Client: How does a small protein grip a surface that mixes greasy side chains, charged groups and an exposed strand backbone? My target is an antibiotic biosynthesis monooxygenase from Peptostreptococcus, and my binder has 69 residues.

Target sequence: MLTVFVRVKVKPNFEDDYVAAAKALVKSSRKELENITYDFCRIDGSDHEYCFVERWESYSSLEKHQASQHYIDAKAVFEELVEDIQTTIGEMI

Starting binder: QRYVSNFNYRQKDRLIRMLEEQLEALREQGDGARARELEEIIRLLAAVENEEEFQEVFRSTRAEFYLAF

The two are predicted to dock like this:
């Protein structure tokens, strides 16, 4: 079981467009059979920072997610809206 | 220069495997342009030999967008 934490800083004035695209990604990702949780959050105390908090059954599950059409489509949008992005993957012990 | 990925050189082989799965999906969808971009990223990552080279490739290609969210 993997936990994925993604921290995102959005370009000023693109927050509404980013949030709309991110919510669509959440909906599609939660339909994946091997997705355990997929949460999108605003970072408390920031107008421009957000995070994804995800749990997947395995690295294979995460690989299928990253190869999915909804991931590929979201990536194309996010590349234009995001100023900075950092990802951490942890294995549950 | 403030951009530093939380991924690192020790994860290189795993990250390449994850990107190869995406490449196969792009090829199956017939998305030749995105497949060529990803092929180049994989080639550059396979050639890195240390942490500094790894971070430079990750930053310059924006590879994290293939592996995040």
């Amino acid at each position: 079981m993997l936990t994925v934490f993604v921290r995102v800083k959005v370009k000023p004035n693109f927050e509404d467009d980013y949030v709309a695209a991110a919510k669509a990604l959440v909906k599609s990702s939660r339909k994946e059979l091997e997705n355990i949780t997929y949460d999108f959050c605003r970072i408390d105390g920031s107008d421009h920072e957000y995070c994804f908090v995800e749990r997947w059954e395995s690295y294979s599950s995460l690989e299928k997610h990253q190869a999915s059409q909804h991931y590929i489509d979201a990536k194309a949008v996010f590349e234009e809206l995001v100023e900075d992005i950092q990802t951490t993957i942890g294995e549950m012990i | 220069q403030r951009y530093v990925s939380n991924f690192n050189y020790r994860q290189k082989d795993r990250l390449i495997r994850m990107l190869e799965e995406q490449l196969e999906a792009l090829r199956e969808q017939g998305d030749g342009a995105r497949a060529r971009e990803l092929e180049e990223i994989i080639r550059l990552l396979a050639a890195v030999e240390n942490e500094e080279e790894f971070q430079e490739v990750f930053r310059s290609t924006r590879a994290e967008f293939y592996l995040a969210f």

Consultant: It has to cover the nonpolar patches while finding partners for any polar groups it takes out of water. All the structures and binding effects here come from computation rather than measurement. Each candidate is compared with its parent, the best design up to that point.

Client: What does Arg14Asp do in the binder's first helix?

Consultant: Predicted affinity decreases. Arg14 lies against target Tyr59 and hydrogen-bonds to it, whereas aspartate makes no steady contact, probably because it is too short.

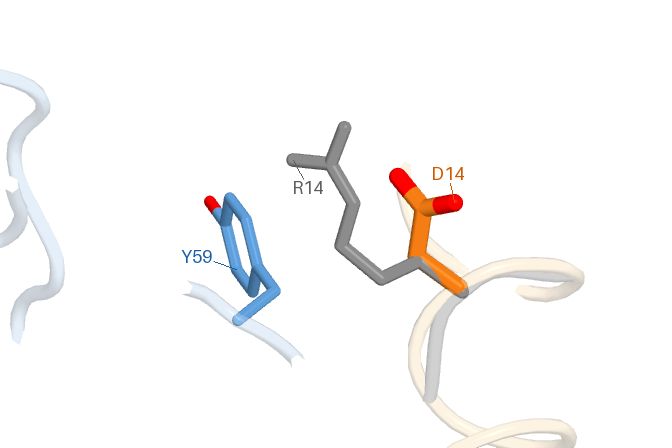
Arg14Asp beside target Tyr59, with the old side chain gray, the new one orange and the target's residues blue. The close-ups each come from a single predicted structure, whose polar contacts are dashed; only those that persist from model to model count as bonds in the text.

Client: And Arg62His with Phe65Tyr, in the fourth helix?

Consultant: The pair is expected to hurt. In the parent, Arg62 hydrogen-bonds to the backbone of target Glu79, and binder Phe65 rests among target Lys75, Phe78, Glu79, Val82 and Ile85. The candidate cannot be placed reliably, and neither replacement can be blamed alone.

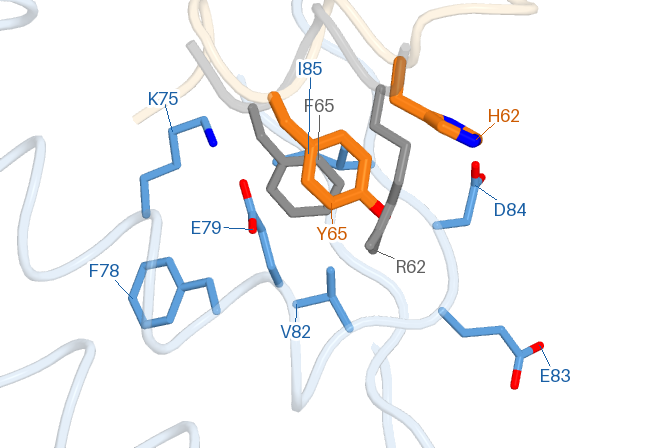
Arg62His and Phe65Tyr with target Lys75, Phe78, Glu79, Val82 and Ile85.

Client: What about Tyr3Arg in the strand, with Arg17Met in the first helix?

Consultant: Predicted affinity is about level, so the parent stays. Arg3 adds a salt bridge to target Asp84, which tyrosine only touches, while Met17 gives up the bridge to target Glu63. The gain and loss may cancel.

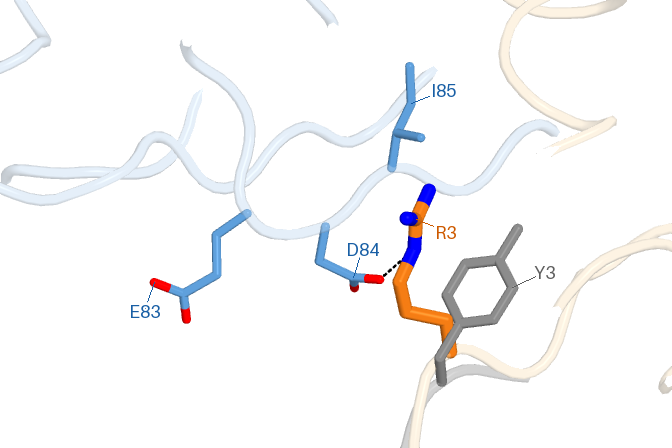
Tyr3Arg near target Glu83, Asp84 and Ile85.

Client: How does Met18Ile fare?

Consultant: It is a much poorer predicted binder. Met18 reaches from the first helix to target Leu62 and Glu63, and the candidate has no dependable bound arrangement. A flexible, unbranched chain may fit where the shorter, branched isoleucine cannot.

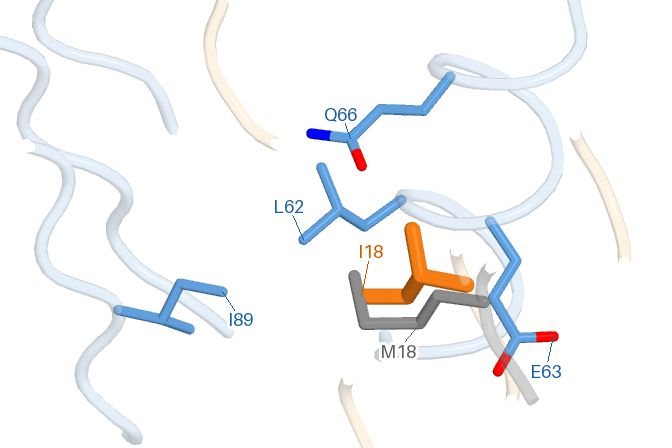
Met18Ile with target Leu62, Glu63, Gln66 and Ile89.

Client: And Ala25Asp, farther along that helix?

Consultant: The modelled interaction gets far weaker. Ala25 meets target Ala67, a contact between two small nonpolar groups. The candidate's position is uncertain, but a larger, charged side chain plausibly finds neither room nor a partner there.

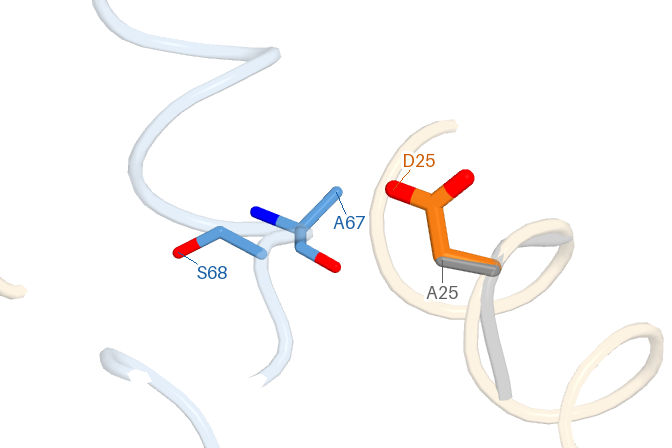
Ala25Asp laid onto the parent's pose, beside target Ala67 and Ser68.

Client: What happens with Leu26Tyr and Phe69His?

Consultant: Predicted affinity decreases sharply, and no trustworthy complex emerges. In the parent, Leu26 touches target Ile72, while the terminal Phe69 nestles among target residues including Leu25, Phe52, Phe78 and Ile85. Polar histidine may suit that pocket badly, though the bulkier tyrosine could also contribute.

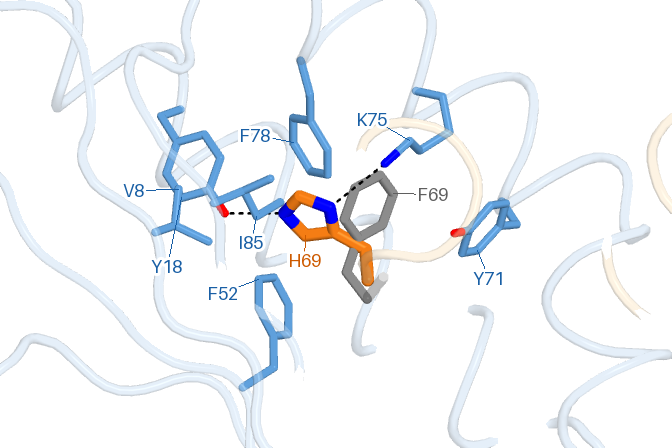
Phe69His amid target Val8, Phe52, Tyr71, Phe78 and Ile85.

Client: Suppose Arg14Glu comes with Met18Ile?

Consultant: That is expected to hurt greatly. The parent's contacts with target Tyr59, Leu62 and Glu63 give way to an uncertain placement. Met18Ile does similar damage alone, so this says little about the glutamate.

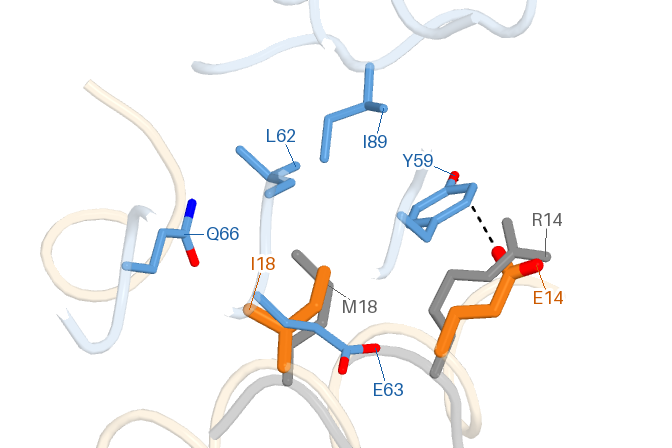
Arg14Glu and Met18Ile near target Tyr59, Leu62 and Glu63.

Client: What about Glu21Arg and Phe65Trp?

Consultant: Predicted affinity increases, and this candidate becomes the parent. Binder Glu21 sits close to the like charge of target Glu63. Arginine removes that repulsion and lies along target Glu63, Lys64 and Ala67. Trp65 covers the same patch as phenylalanine with a larger ring system, and its backbone hydrogen bond moves from target Tyr71 to Lys75. Either replacement, or both, could be responsible.

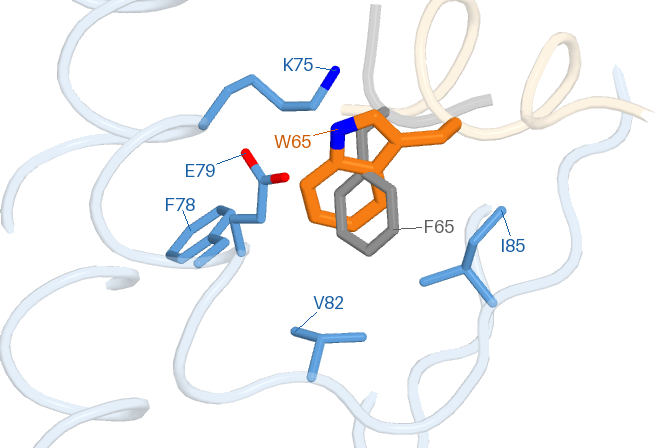
Phe65Trp with target Lys75, Phe78, Glu79, Val82 and Ile85.

Client: And the neighbouring Tyr66Ile?

Consultant: The modelled interaction gets much weaker. The backbone hydrogen bond to target Tyr71 survives, and isoleucine adds contact with target Lys75, so the local contacts don't explain it. Elsewhere, binder Arg62 loses a salt bridge to target Glu79, perhaps because branching disturbs the fourth helix.

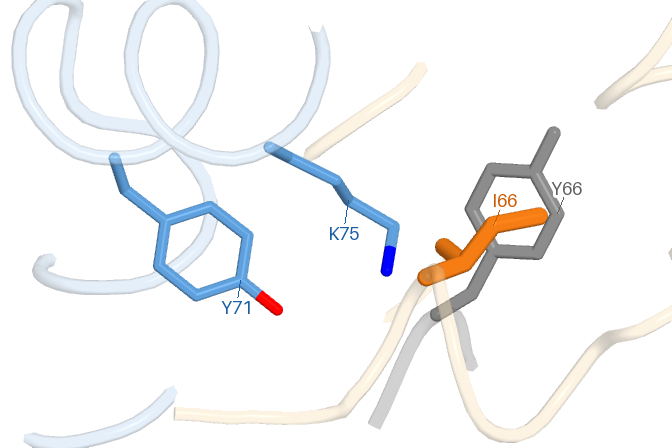
Tyr66Ile beside target Tyr71 and Lys75.

Client: How do Asn6Thr and Gln22Val do?

Consultant: Predicted affinity hardly moves, and neither is kept. In the loop after the strand, Thr6 retains a hydrogen bond to target Thr88 and adds one to the backbone of target Thr87. Position 22 only grazes the target either way. Binder Arg17 loses its bridge to target Glu63, which may offset the gain.

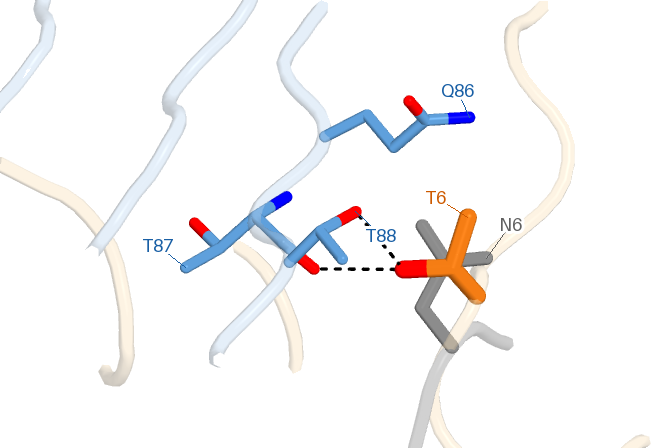
Asn6Thr along target Gln86, Thr87 and Thr88.

Client: What does Arg14Ile do?

Consultant: It makes a far poorer predicted binder. Both side chains touch target Tyr59, so that contact doesn't account for the drop. Together with the aspartate result, it suggests that arginine's reach or charge matters.

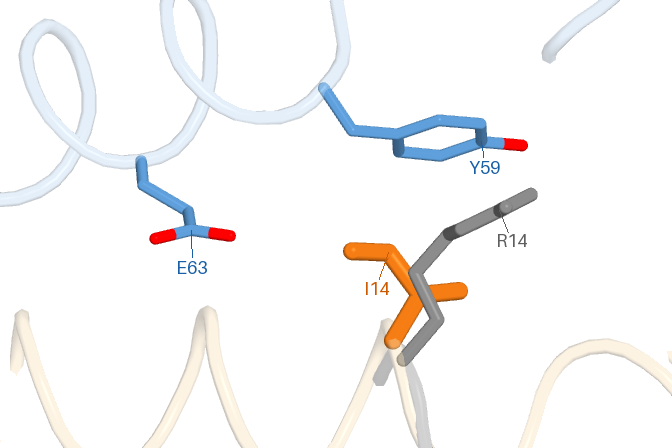
Arg14Ile with target Tyr59 and Glu63.

Client: And Gln29Leu, late in the first helix?

Consultant: It is expected to hurt. Leucine still touches target Gln69 and Ile72 but cannot make glutamine's hydrogen bond to the former. This spot seems to prefer a polar tip.

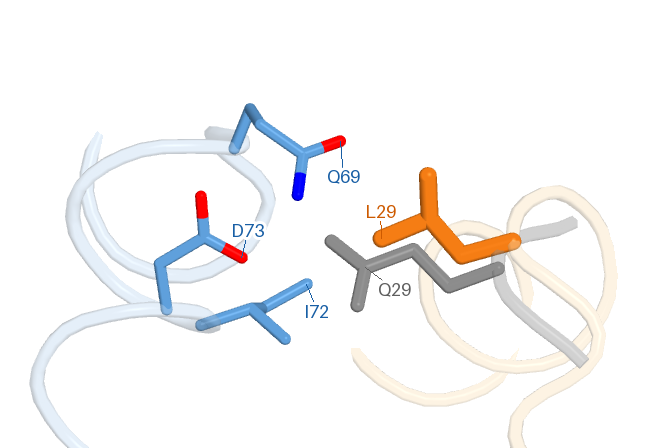
Gln29Leu near target Gln69, Ile72 and Asp73.

Client: What about Val4Ser, in the strand?

Consultant: The modelled interaction gets stronger, and Ser4 is carried forward. Valine has no steady contact in the parent, while serine makes a backbone hydrogen bond to target Gln86. Binder Tyr3 also gains contacts with target Val8, Lys9 and Asp84. Valine makes that same backbone bond in the starting design, so the benefit may lie in how the strand settles.

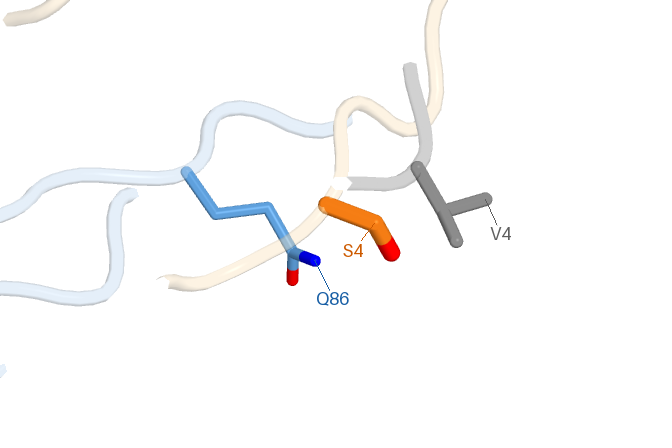
Val4Ser beside target Gln86.

Client: How about Arg21Glu with Phe69Ala?

Consultant: Predicted affinity decreases steeply. Glu21 restores the repulsion with target Glu63. Ala69 touches only target Val6, giving up the rest of the pocket and the backbone hydrogen bonds to target Tyr38 and His65. Both changes look costly, but their shares can't be separated.

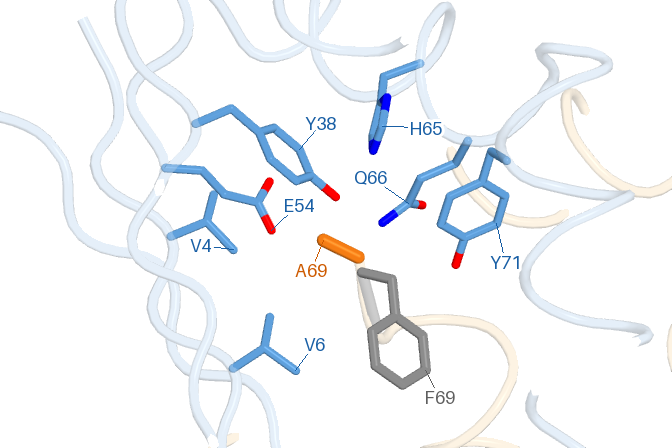
Phe69Ala with target Val6, Tyr38, His65 and Tyr71.

Client: And Phe7Leu?

Consultant: The modelled interaction is essentially unchanged, and Phe7 stays. Either loop residue leans on target Thr87 and Ile89, so an aromatic ring appears unnecessary here.

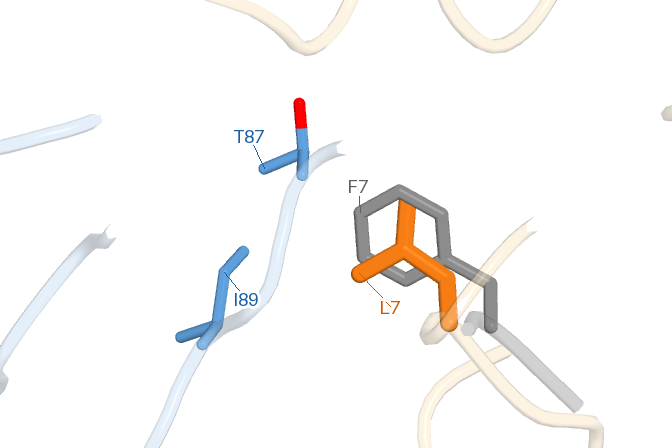
Phe7Leu near target Thr87 and Ile89.

Client: What comes of Gln22Thr?

Consultant: It gives a poorer predicted binder. Both residues merely brush the target, so the cause may be indirect: binder Leu26 loses contact with target Ile72, and binder Tyr66 its backbone bond to target Tyr71. Branching alone is a doubtful explanation, since valine is tolerated here alongside Asn6Thr.

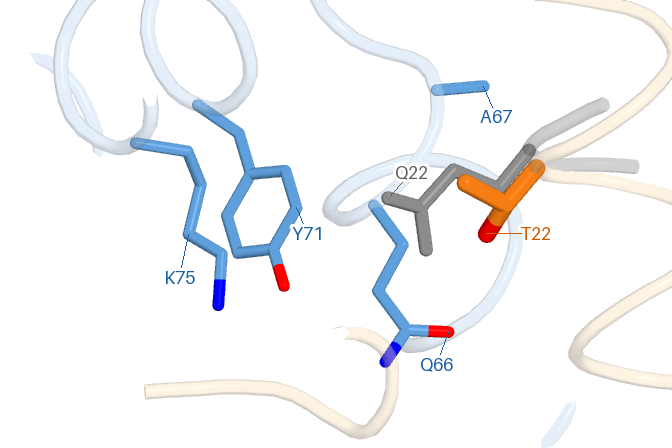
Gln22Thr with target Gln66, Ala67, Tyr71 and Lys75.

Client: What about Trp65Met with Ala68Val?

Consultant: Together they are expected to hurt badly. Met65 keeps contact with target Glu79 and Ile85 but loses Lys75, Phe78 and Val82. In the binder's tail, Val68 trades alanine's contacts with target Tyr71 and Ile85 for Val4, Leu62 and Thr87. Lost ring surface, a displaced tail or both could explain it.

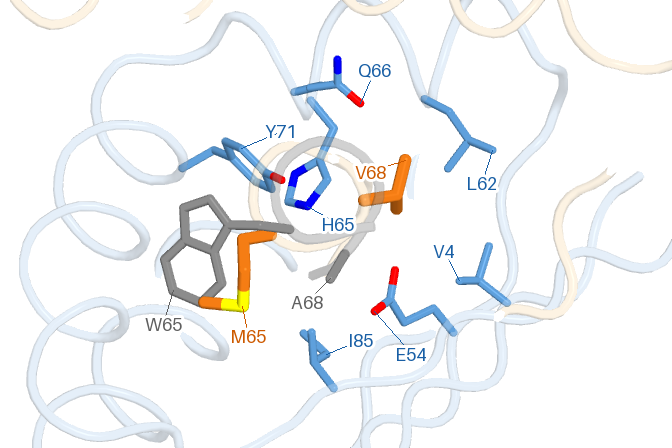
Trp65Met and Ala68Val with target Val4, Leu62, Tyr71 and Ile85.

Client: And Gln29Asp with Glu64Ala?

Consultant: This is a better predicted binder, and it becomes the parent. Asp29 hydrogen-bonds to target Gln69, which the parent's glutamine only touches, although it sits near the like charge of target Asp73. Ala64 gives up most of glutamate's contact with the target strand, including a hydrogen bond to the Thr87 backbone. Meanwhile binder Arg2 and Ser4 gain backbone-to-backbone bonds with target Ile85, and Ser4 with target Thr87. Removing glutamate may free that edge for strand pairing, but neither replacement is seen alone.

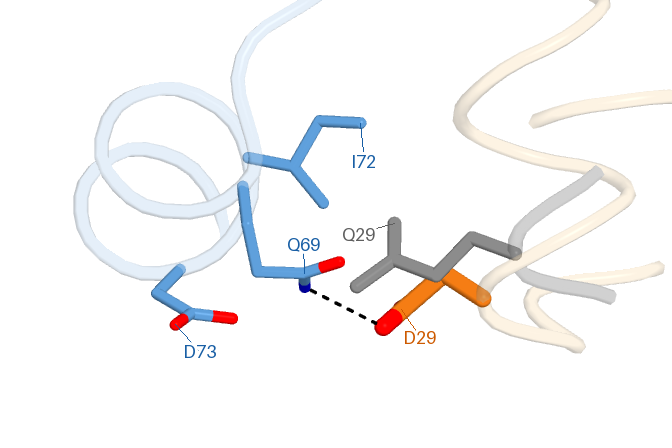
Gln29Asp beside target Gln69, Ile72 and Asp73.

Client: What do Arg14Glu and Trp65Phe do?

Consultant: The modelled interaction gets far weaker. Glu14 still touches target Tyr59 but reverses the charge, while Phe65 keeps target Lys75 and Glu79 and loses Phe78. Either change could matter.

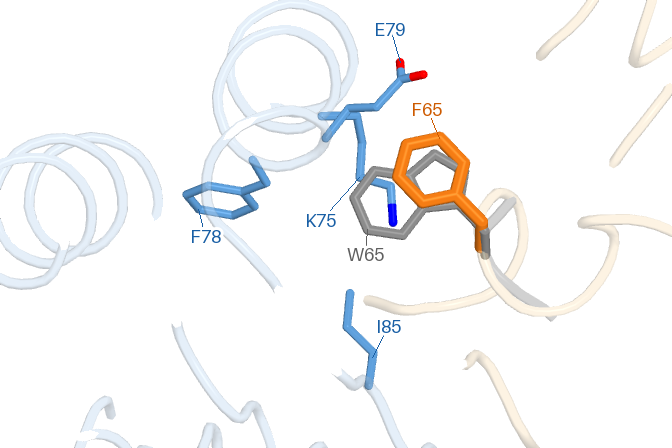
Trp65Phe with target Lys75, Phe78, Glu79 and Ile85.

Client: Which design comes out best overall?

Consultant: The one carrying Val4Ser, Glu21Arg, Gln29Asp, Glu64Ala and Phe65Trp. It is a far better predicted binder than the start, and its interface is modelled with confidence.

Final binder: QRYSSNFNYRQKDRLIRMLERQLEALREDGDGARARELEEIIRLLAAVENEEEFQEVFRSTRAAWYLAF

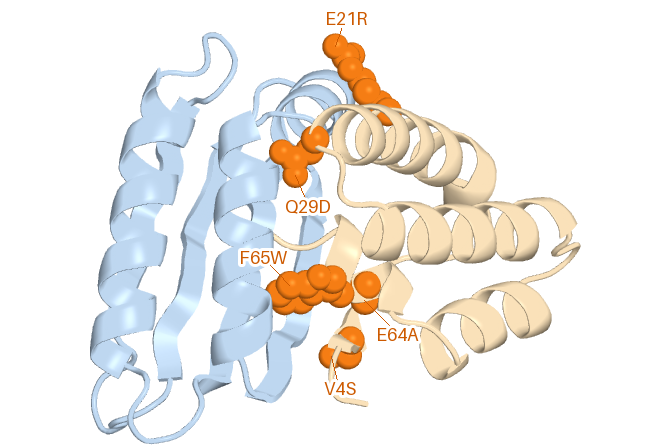
The final complex, with the target pale blue, the binder pale orange and side chains that differ from the start as orange spheres.

Client: So what does this target want from a binder?

Consultant: The predictions favor large aromatic groups near the binder's C-terminus: Phe69 in the pocket lined by target Val6, Val8, Phe52, Phe78 and Ile85, and Trp65 over target Lys75, Phe78 and Glu79, with binder Tyr66 retained. At the other end, they favor backbone pairing with target Ile85 and Thr87, seen with serine at binder position 4 and alanine at 64. Binder position 7 accepts leucine or phenylalanine.

Along the first helix, they favor Arg14 by target Tyr59, arginines at 17 and 21 facing target Glu63, flexible Met18 against target Leu62, small Ala25 against target Ala67, and a hydrogen-bonding residue at 29 for target Gln69. They argue against isoleucine at binder positions 14, 18 and 66, aspartate at 14 and 25, threonine at 22 and leucine at 29. Less certainly, because the evidence comes from paired replacements, they disfavor an acid at 21 and smaller side chains at 65 and 69.